The target was tRNA dimethylallyltransferase from Lacticaseibacillus.

Target sequence: IRDRSWLWQQLAQRDPDAAQQIAPANTRRVIRALEVGELTGRRFSDQPQPEPLFSTLVIGLTTDRTVLYDRINARVDAMMQAGLLAEVEQLLKTVPADAQAMQAIGYKELVPYLHGQAELANCVALIKQHSRHFAKRQLTYFRNQMPTHWFDLVAHPEDKNAIVTLVQQWLKQR

Starting binder sequence: MTREERKQIVLDILKEQPDLFMQGKLLGNVIIIFQINPDDPKKVDIFVLTASPKEDKEFTVTL

Backbone model:
Amino acid sequence: IRDRSWLWQQLAQRDPDAAQQIAPANTRRVIRALEVGELTGRRFSDQPQPEPLFSTLVIGLTTDRTVLYDRINARVDAMMQAGLLAEVEQLLKTVPADAQAMQAIGYKELVPYLHGQAELANCVALIKQHSRHFAKRQLTYFRNQMPTHWFDLVAHPEDKNAIVTLVQQWLKQR
Amino acid sequence: MTREERKQIVLDILKEQPDLFMQGKLLGNVIIIFQINPDDPKKVDIFVLTASPKEDKEFTVTL
Repeated sequence: IRDRSWLWQQLAQRDPDAAQQIAPANTRRVIRALEVGELTGRRFSDQPQPEPLFSTLVIGLTTDRTVLYDRINARVDAMMQAGLLAEVEQLLKTVPADAQAMQAIGYKELVPYLHGQAELANCVALIKQHSRHFAKRQLTYFRNQMPTHWFDLVAHPEDKNAIVTLVQQWLKQR
Repeated sequence: MTREERKQIVLDILKEQPDLFMQGKLLGNVIIIFQINPDDPKKVDIFVLTASPKEDKEFTVTL
């Protein structure tokens, strides 16, 4: 499940009234509503009119698109080598293929192989494609919807120190 | 909280997520969201969103 869609879907499952009032693109409000519900034990939609000075800090880690995609592809191969196929096979013994948990990238694409309906190599290629597409959509979403502080730690690993400083400064403002 | 305690909390968070800094182990973009807990301002919730939602993580740190 895609990042933005997954977070909003969690909200919709737990607090459908809030989900109707909060656009999936409004990640700050989605996260706030999820946090209020989980930490208070009451739905966000059941709260009094909010006044709290909630504050968030968003840090984005990305790199050159070609490098990013090569790393995504390699990670999928590593997940397969680490037993992803066996993991999915075991889950299908107790979880229906159409269950929400089986719709995640990395799970749903392997089901046709396990049912004898597709070649493994093609299923793995689809995992890679879906992962690259999701990464692109995630990048686009946060560049357009949120004030985000972007860093490229592949090209500039020393910038980790700037991240630490940024978080410390944000914590002081409280 | 002292400056050193805040620095140590941040370093602990980053240490618990070594793959954030070694992209070969992460699926593309990583989004880290720090949010002040609305019911306890001494707590910070941290969401780590990846290109694979199965690898997403959430932490809570008490300041």

All structures and outcomes described here came from computation, and none was measured in the laboratory.

## Variant 1: G28→L and F34→A

The starting binder was the first reference, the design to beat. Its loop residue G28 grazed target L61, L68 and I72. F34, in its first strand, made a backbone hydrogen bond with target L57 and lay against L57, I59, V167 and W170.

With these replacements, predicted binding fell far below the reference. No reliable pose emerged. Alanine probably left a hydrophobic patch uncovered, though leucine may also have crowded the loop.

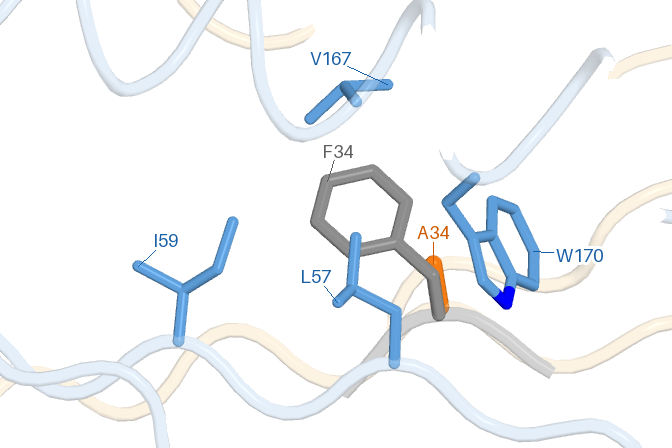
F34→A near target L57, I59, V167 and W170, with the old side chain gray, the new one orange and target residues blue. Here and below, any dashes link polar atoms that lie close in one sampled model; only those that persist from model to model count as bonds in the text.

## Variant 2: F34→K and K54→L

F34 covered that same patch, while loop residue K54 formed a salt bridge with target E87 and rested on Y107.

For predicted binding, the pair was harmful. The binder shifted, and K34 lost the backbone bond to target L57. L54 met target M79, G106 and Y107 but could form no salt bridge. Charge probably suited the hydrophobic patch poorly, although either replacement could have contributed.

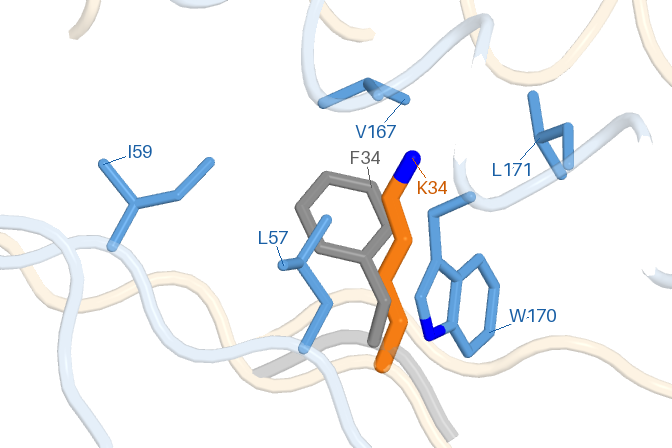
F34→K near target L57, I59, V167 and W170.

## Variant 3: V10→L and Q23→Y

In the binder's helix, V10 touched target V164 and V167, and Q23 brushed R71 and V154.

Predicted affinity was essentially unchanged. L10 lay against target L171 instead, and Y23 found no lasting partner. One hydrophobic contact seemed to substitute for another.

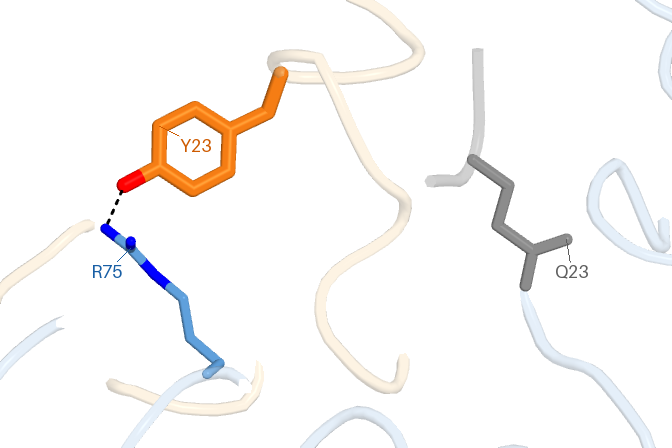
Q23→Y near target R75, with the old binder laid onto the new pose.

## Variant 4: R3→K and F47→I

R3, early in the helix, just reached target K172. F47, in the second strand, had no stable target contact.

Modelled binding stayed level with the reference. K3 hydrogen-bonded to the backbone of target R174, and I47 remained unengaged. Binder K7 and L11 also gained contacts with target L171, without evident benefit.

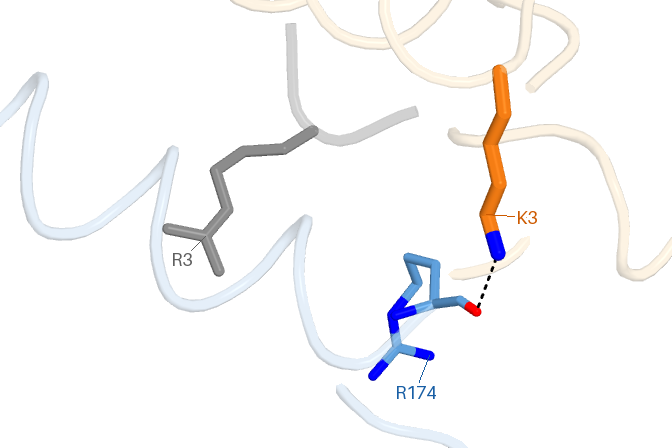
R3→K near target R174, with the old binder laid onto the new pose.

## Variant 5: Q23→E and Q35→E

Q23 lightly touched target R71 and V154, while Q35, in the first strand, rested on T56.

The replacements were inconsequential for predicted binding. E23 only skimmed target R71, but E35 gained a hydrogen bond to target N26 and a salt bridge with R29. Exposed polar pairs often gain little because water competes for both partners, which may have applied here.

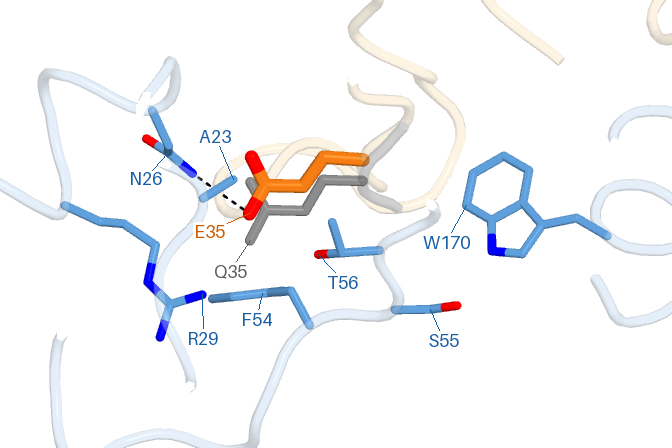
Q35→E near target N26, R29 and T56.

## Variant 6: M22→R and L63→E

Helix residue M22 had no persistent target contact, and the binder's last residue, L63, leaned on target L171.

Computed affinity was reduced. Neither R22 nor E63 engaged the target. Exchanging a hydrophobic contact for a charge was a plausible cause, though it was not isolated.

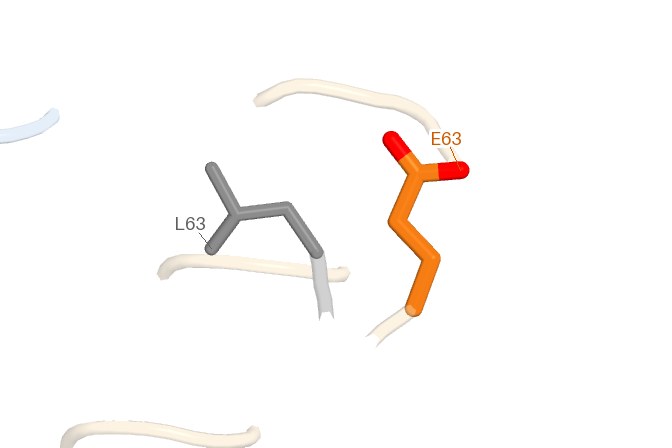
L63→E, with the old binder laid onto the new pose and no target residue close enough to draw.

## Variant 7: L20→V and D39→Y

Helix residue L20 sat against target L61, while loop residue D39 had no regular partner on the target.

Predicted binding was about flat against the reference. The shorter V20 scarcely reached target L61, and Y39 added no contact, suggesting that neither position carried much of the interface.

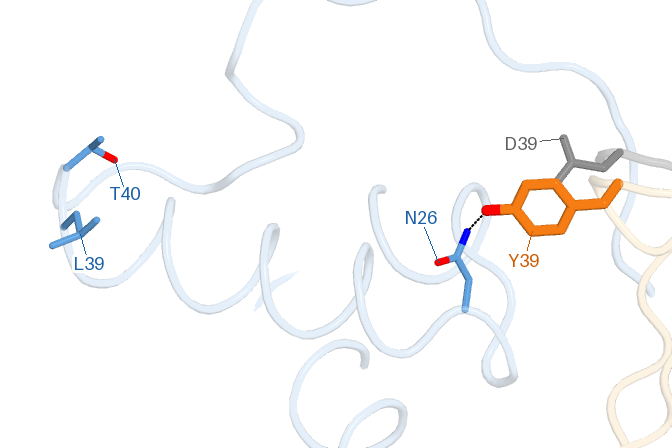
D39→Y near target N26, L39 and T40.

## Variant 8: V30→S and L49→A

V30, in the first strand, touched target L61 and hydrogen-bonded to its backbone. L49, in the second, lay against target F142.

For predicted binding, this combination was very harmful. S30 kept its contacts with target L61, but A49 lost F142. The binder moved, and its N29 lost hydrogen bonds to target T62 and A135. Both replacements removed nonpolar surface, which probably helped seat the strands.

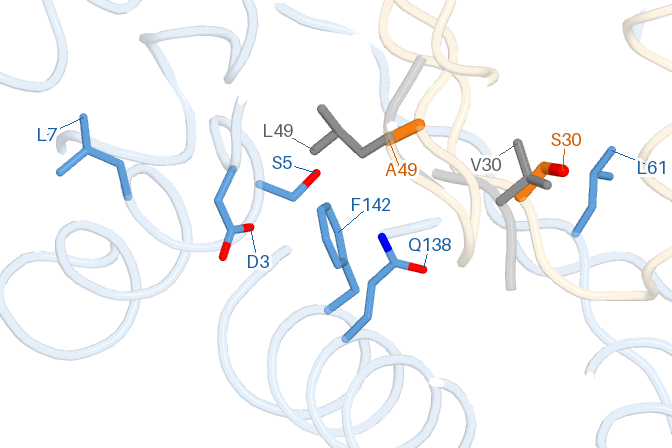
V30→S and L49→A near target L61, Q138 and F142.

## Variant 9: K54→M and E58→N

K54 paired with target E87 and touched Y107. E58, in the third strand, had no sustained target contact.

Expected affinity was reduced. The pose shifted, M54 retained only target Y107, and N58 made no contact. As in variant 2, an uncharged residue at position 54 accompanied a loss, hinting that lysine's charge mattered in this reference.

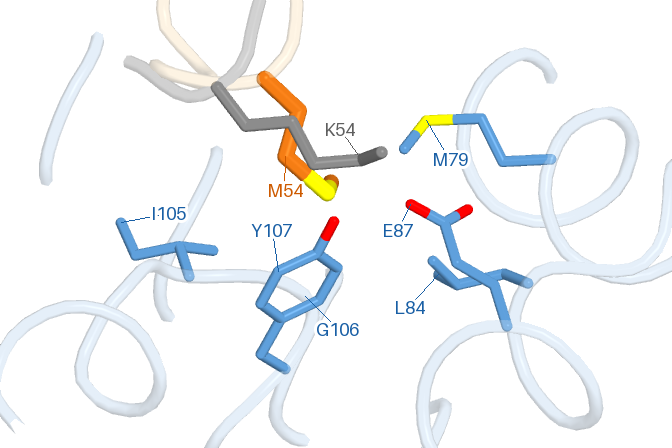
K54→M near target M79, E87 and Y107.

## Variant 10: R3→W and L27→V

R3 grazed target K172, and loop residue L27 lay along target R75.

With these replacements, predicted binding held roughly steady. W3 rested on target Q168 and K172, while V27 still touched R75. Arginine's stem is nonpolar, so a smaller hydrophobic neighbor apparently sufficed.

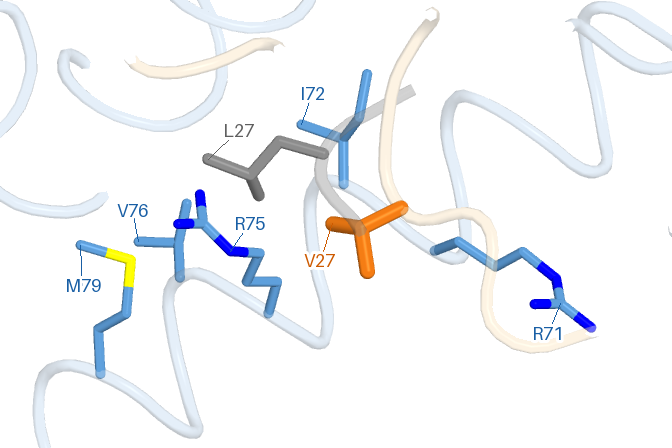
L27→V near target I72, R75 and V76.

## Variant 11: F21→Y and S52→N

Helix residue F21 touched target L153 and K160. Loop residue S52 had no stable target contact.

The pair was beneficial for predicted binding, and this variant became the reference. Y21 kept target K160, and N52 brushed M79. Binder K7 and L11 engaged target L171, but they had also done so in variants that gained nothing. The contacts did not explain the improvement.

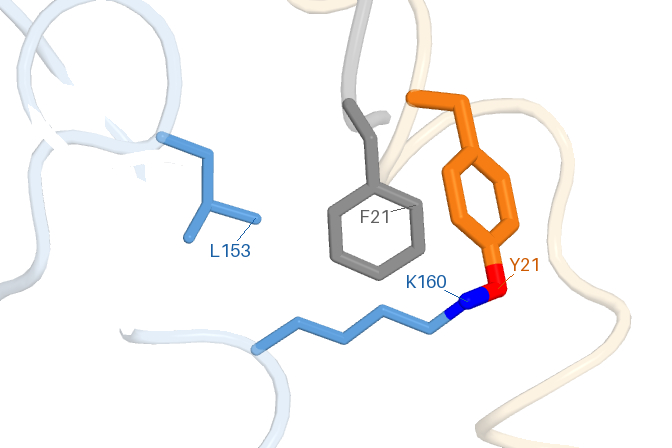
F21→Y near target L153 and K160.

## Variant 12: V10→A and L26→V

In the new reference, V10 touched target L171, while loop residue L26 had no lasting target contact.

Predicted affinity improved, and both replacements were carried forward. A10 still met target L171, and V26 just reached R75. The pose shifted, bringing binder P18 against target L153 and K160 and binder D19 into a salt bridge with K160. Smaller side chains may have let the helix settle differently.

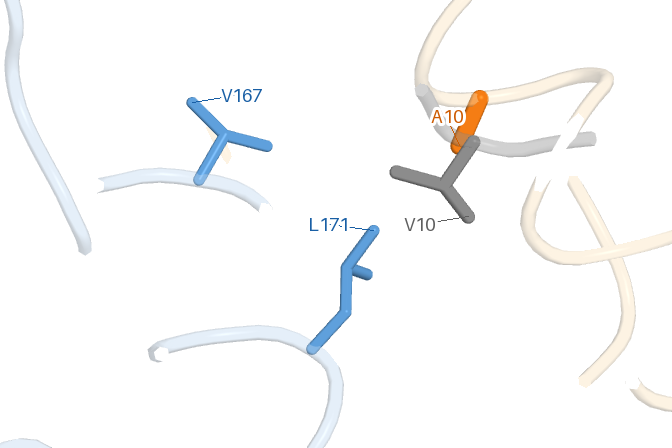
V10→A near target V167 and L171.

## Variant 13: K25→E and V26→Q

The backbone of loop residue K25 hydrogen-bonded to target R75, which V26 lightly touched.

Modelled binding dropped far below the reference. Both R75 contacts disappeared, and the binder moved, separating its L14 from target I163 and its P18 from L153 and K160. Although glutamate might seem suited to nearby arginines, the pair probably disturbed the loop and the adjoining helix.

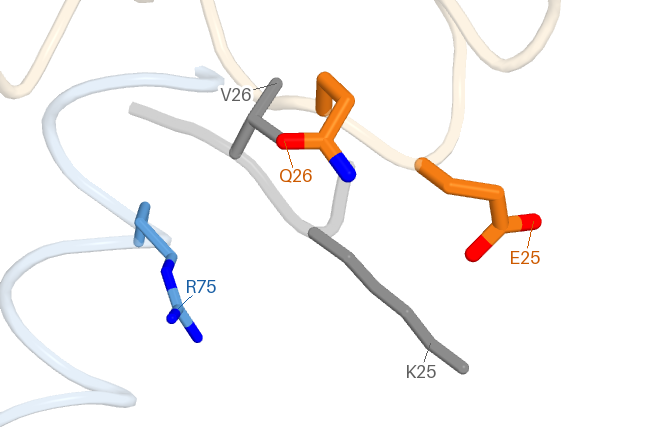
K25→E and V26→Q near target R75.

## Variant 14: Y21→F and L27→S

Y21 now touched target L61, T62, L153 and V154, with hydrogen bonds to the T62 backbone and, through its own backbone, to R71. L27 nestled against target I72, R75 and S131.

These replacements were very harmful to predicted binding. In a shifted pose, F21 kept only target L153, and S27 only R75. Losing the tyrosine hydroxyl may have mattered. So might making position 27 polar, since valine had been tolerated there earlier.

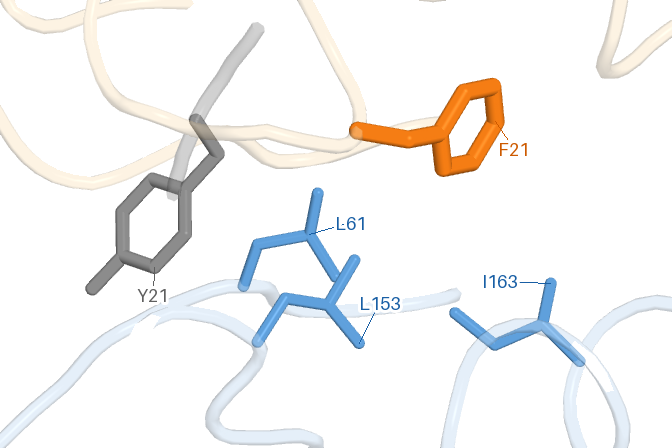
Y21→F near target L61, L153 and I163, with the old binder laid onto the new pose.

## Variant 15: F47→Y and L49→P

In this reference, second-strand residues F47 and L49 touched target T27 and I31, respectively.

Computed affinity was sharply reduced. Both contacts vanished, the pose changed, and binder E55 lost its salt bridge with target R75. Proline lacks the backbone NH used in strand pairing, making it the likelier cause. Variant 8 had also fared badly without L49.

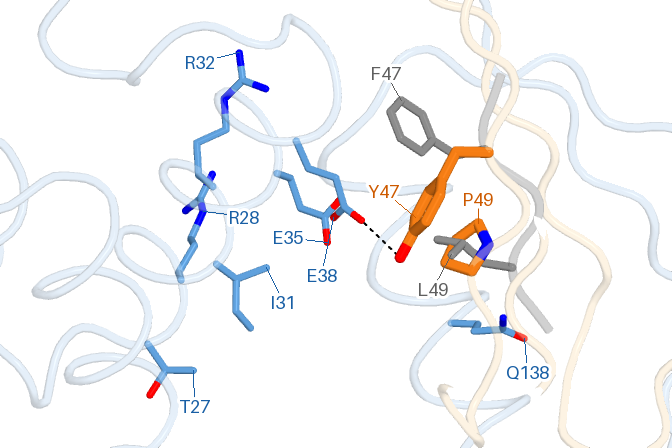
F47→Y and L49→P near target T27, I31 and Q138.

## Variant 16: D19→Q and A51→T

Helix residue D19 formed a salt bridge with target K160, and loop residue A51 touched target F134.

Predicted binding went down against the reference. Q19 only skimmed target K160, while T51 touched S131 and F134. The lost charge pair or threonine's branched shape could have been responsible.

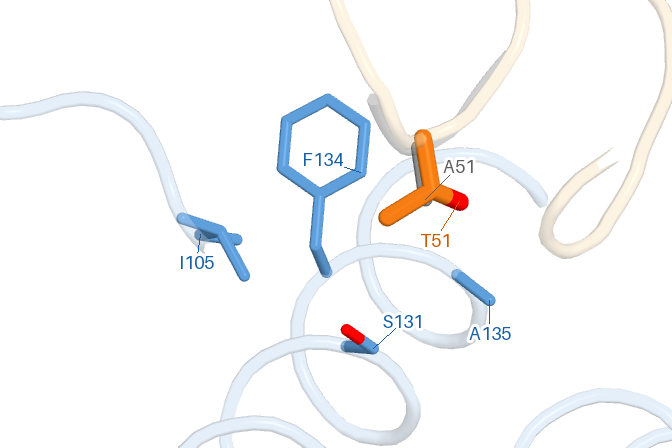
A51→T near target S131, F134 and A135.

## Variant 17: L14→K and P53→G

Helix residue L14 lay against target I163, V164 and V167. Loop residue P53 touched target A104.

For predicted binding, the pair was very harmful. Neither new residue held a target contact, and the binder shifted, pulling its L11 off target V167 and Q168. Lysine was probably a poor match for this nonpolar surface, while glycine may have loosened the loop.

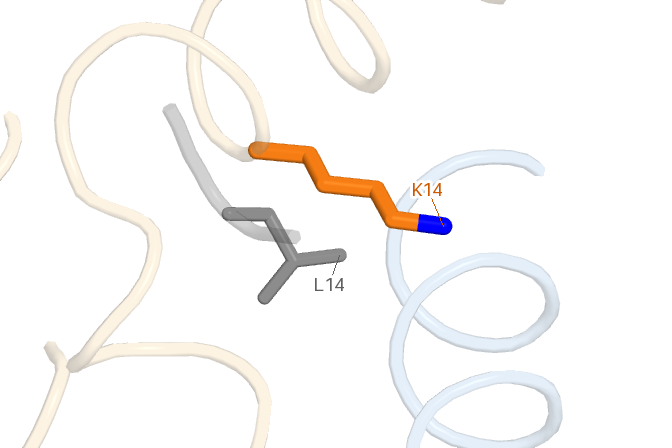
L14→K, with the old binder laid onto the new pose and no target residue close enough to draw.

## Variant 18: P18→L and A51→S

Helix residue P18 touched target L153 and K160, and A51 rested on target F134.

Expected affinity improved, making this variant the reference. L18 kept proline's contacts and also reached target L61 and I163. S51 touched target A135 and hydrogen-bonded to Q138. Leucine plausibly filled the hydrophobic surface better, and serine offered a hydroxyl without threonine's bulk, but their contributions could not be separated.

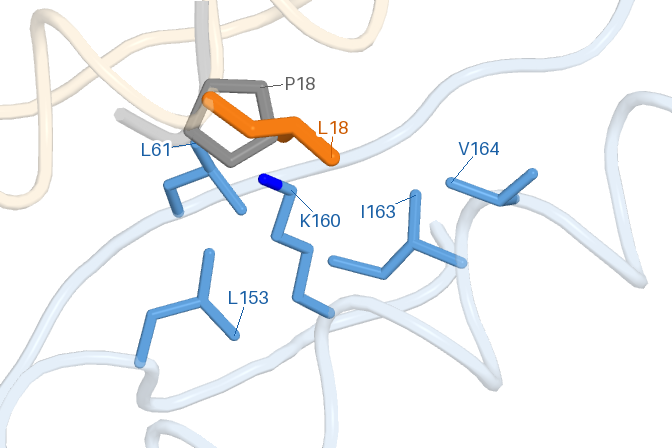
P18→L near target L61, L153, K160 and I163.

## Variant 19: D19→H and Q35→L

D19 still paired with target K160, and Q35 rested on target T56.

Predicted binding stayed about level, so the reference was retained. H19 lost the salt bridge, and L35 kept target T56. Binder D45 and E58 formed salt bridges with target R28, possibly compensating. The D19 charge pair therefore seemed dispensable here, leaving the cause of variant 16's loss uncertain.

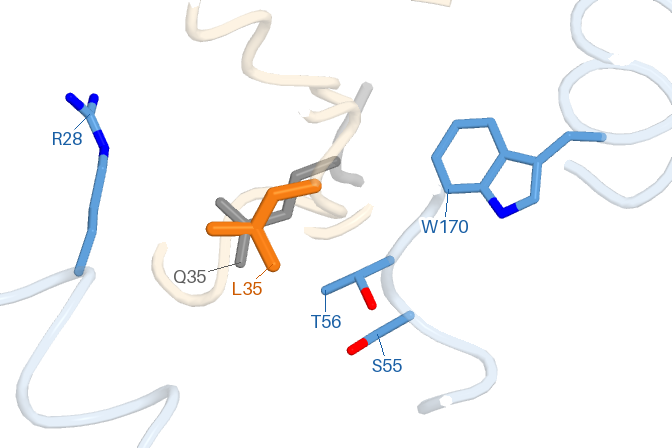
Q35→L near target S55, T56 and W170.

## The final design

The best design was variant 18, carrying V10→A, P18→L, F21→Y, L26→V, A51→S and S52→N. It was predicted to bind far better than the starting binder, with a confidently modelled interface.

Final binder sequence: MTREERKQIALDILKEQLDLYMQGKVLGNVIIIFQINPDDPKKVDIFVLTSNPKEDKEFTVTL

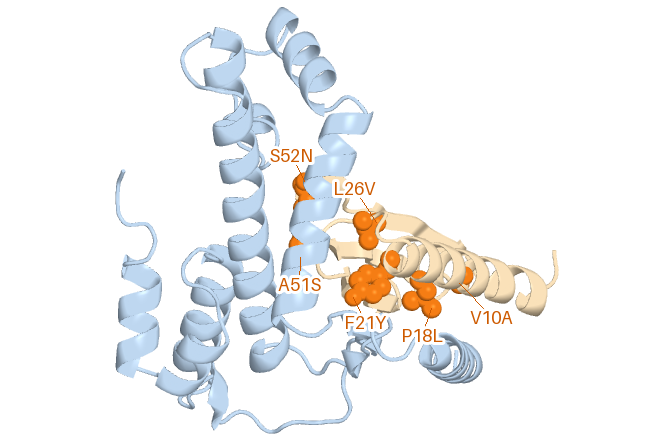
The whole final complex, with the target pale blue, the binder pale orange and side chains that differ from the start as orange spheres.

The predictions favored a binder strand running alongside the target's own, with the backbones of binder V30, I32, F34 and I36 bonded to target L61, I59, L57 and S55. Hydrophobic side chains flanked this pairing: binder F34 against target L57, V167 and W170, and binder I31, I33 and L49 against target F142.

On the binder's helix, they favored leucines at 11, 14 and 18, covering target I163, V164, V167 and L171, and tyrosine at 21 beside target L61 and L153. In the loops, they favored a hydrophobic residue at 27 against target R75, lysine at 54 near Y107, and a small polar residue at 51, which joined binder N29 in hydrogen bonding to target Q138.

Binder positions 3, 23 and 35 tolerated varied chemistry, and new polar contacts there brought no clear predicted gain. Because replacements came in pairs, blame for any single one remained an inference. Still, the predictions argued against charge at binder positions 14, 34 and 63, small side chains at 34 and 49, proline in the second strand, and more polar or acidic replacements in the loop at 25 to 27.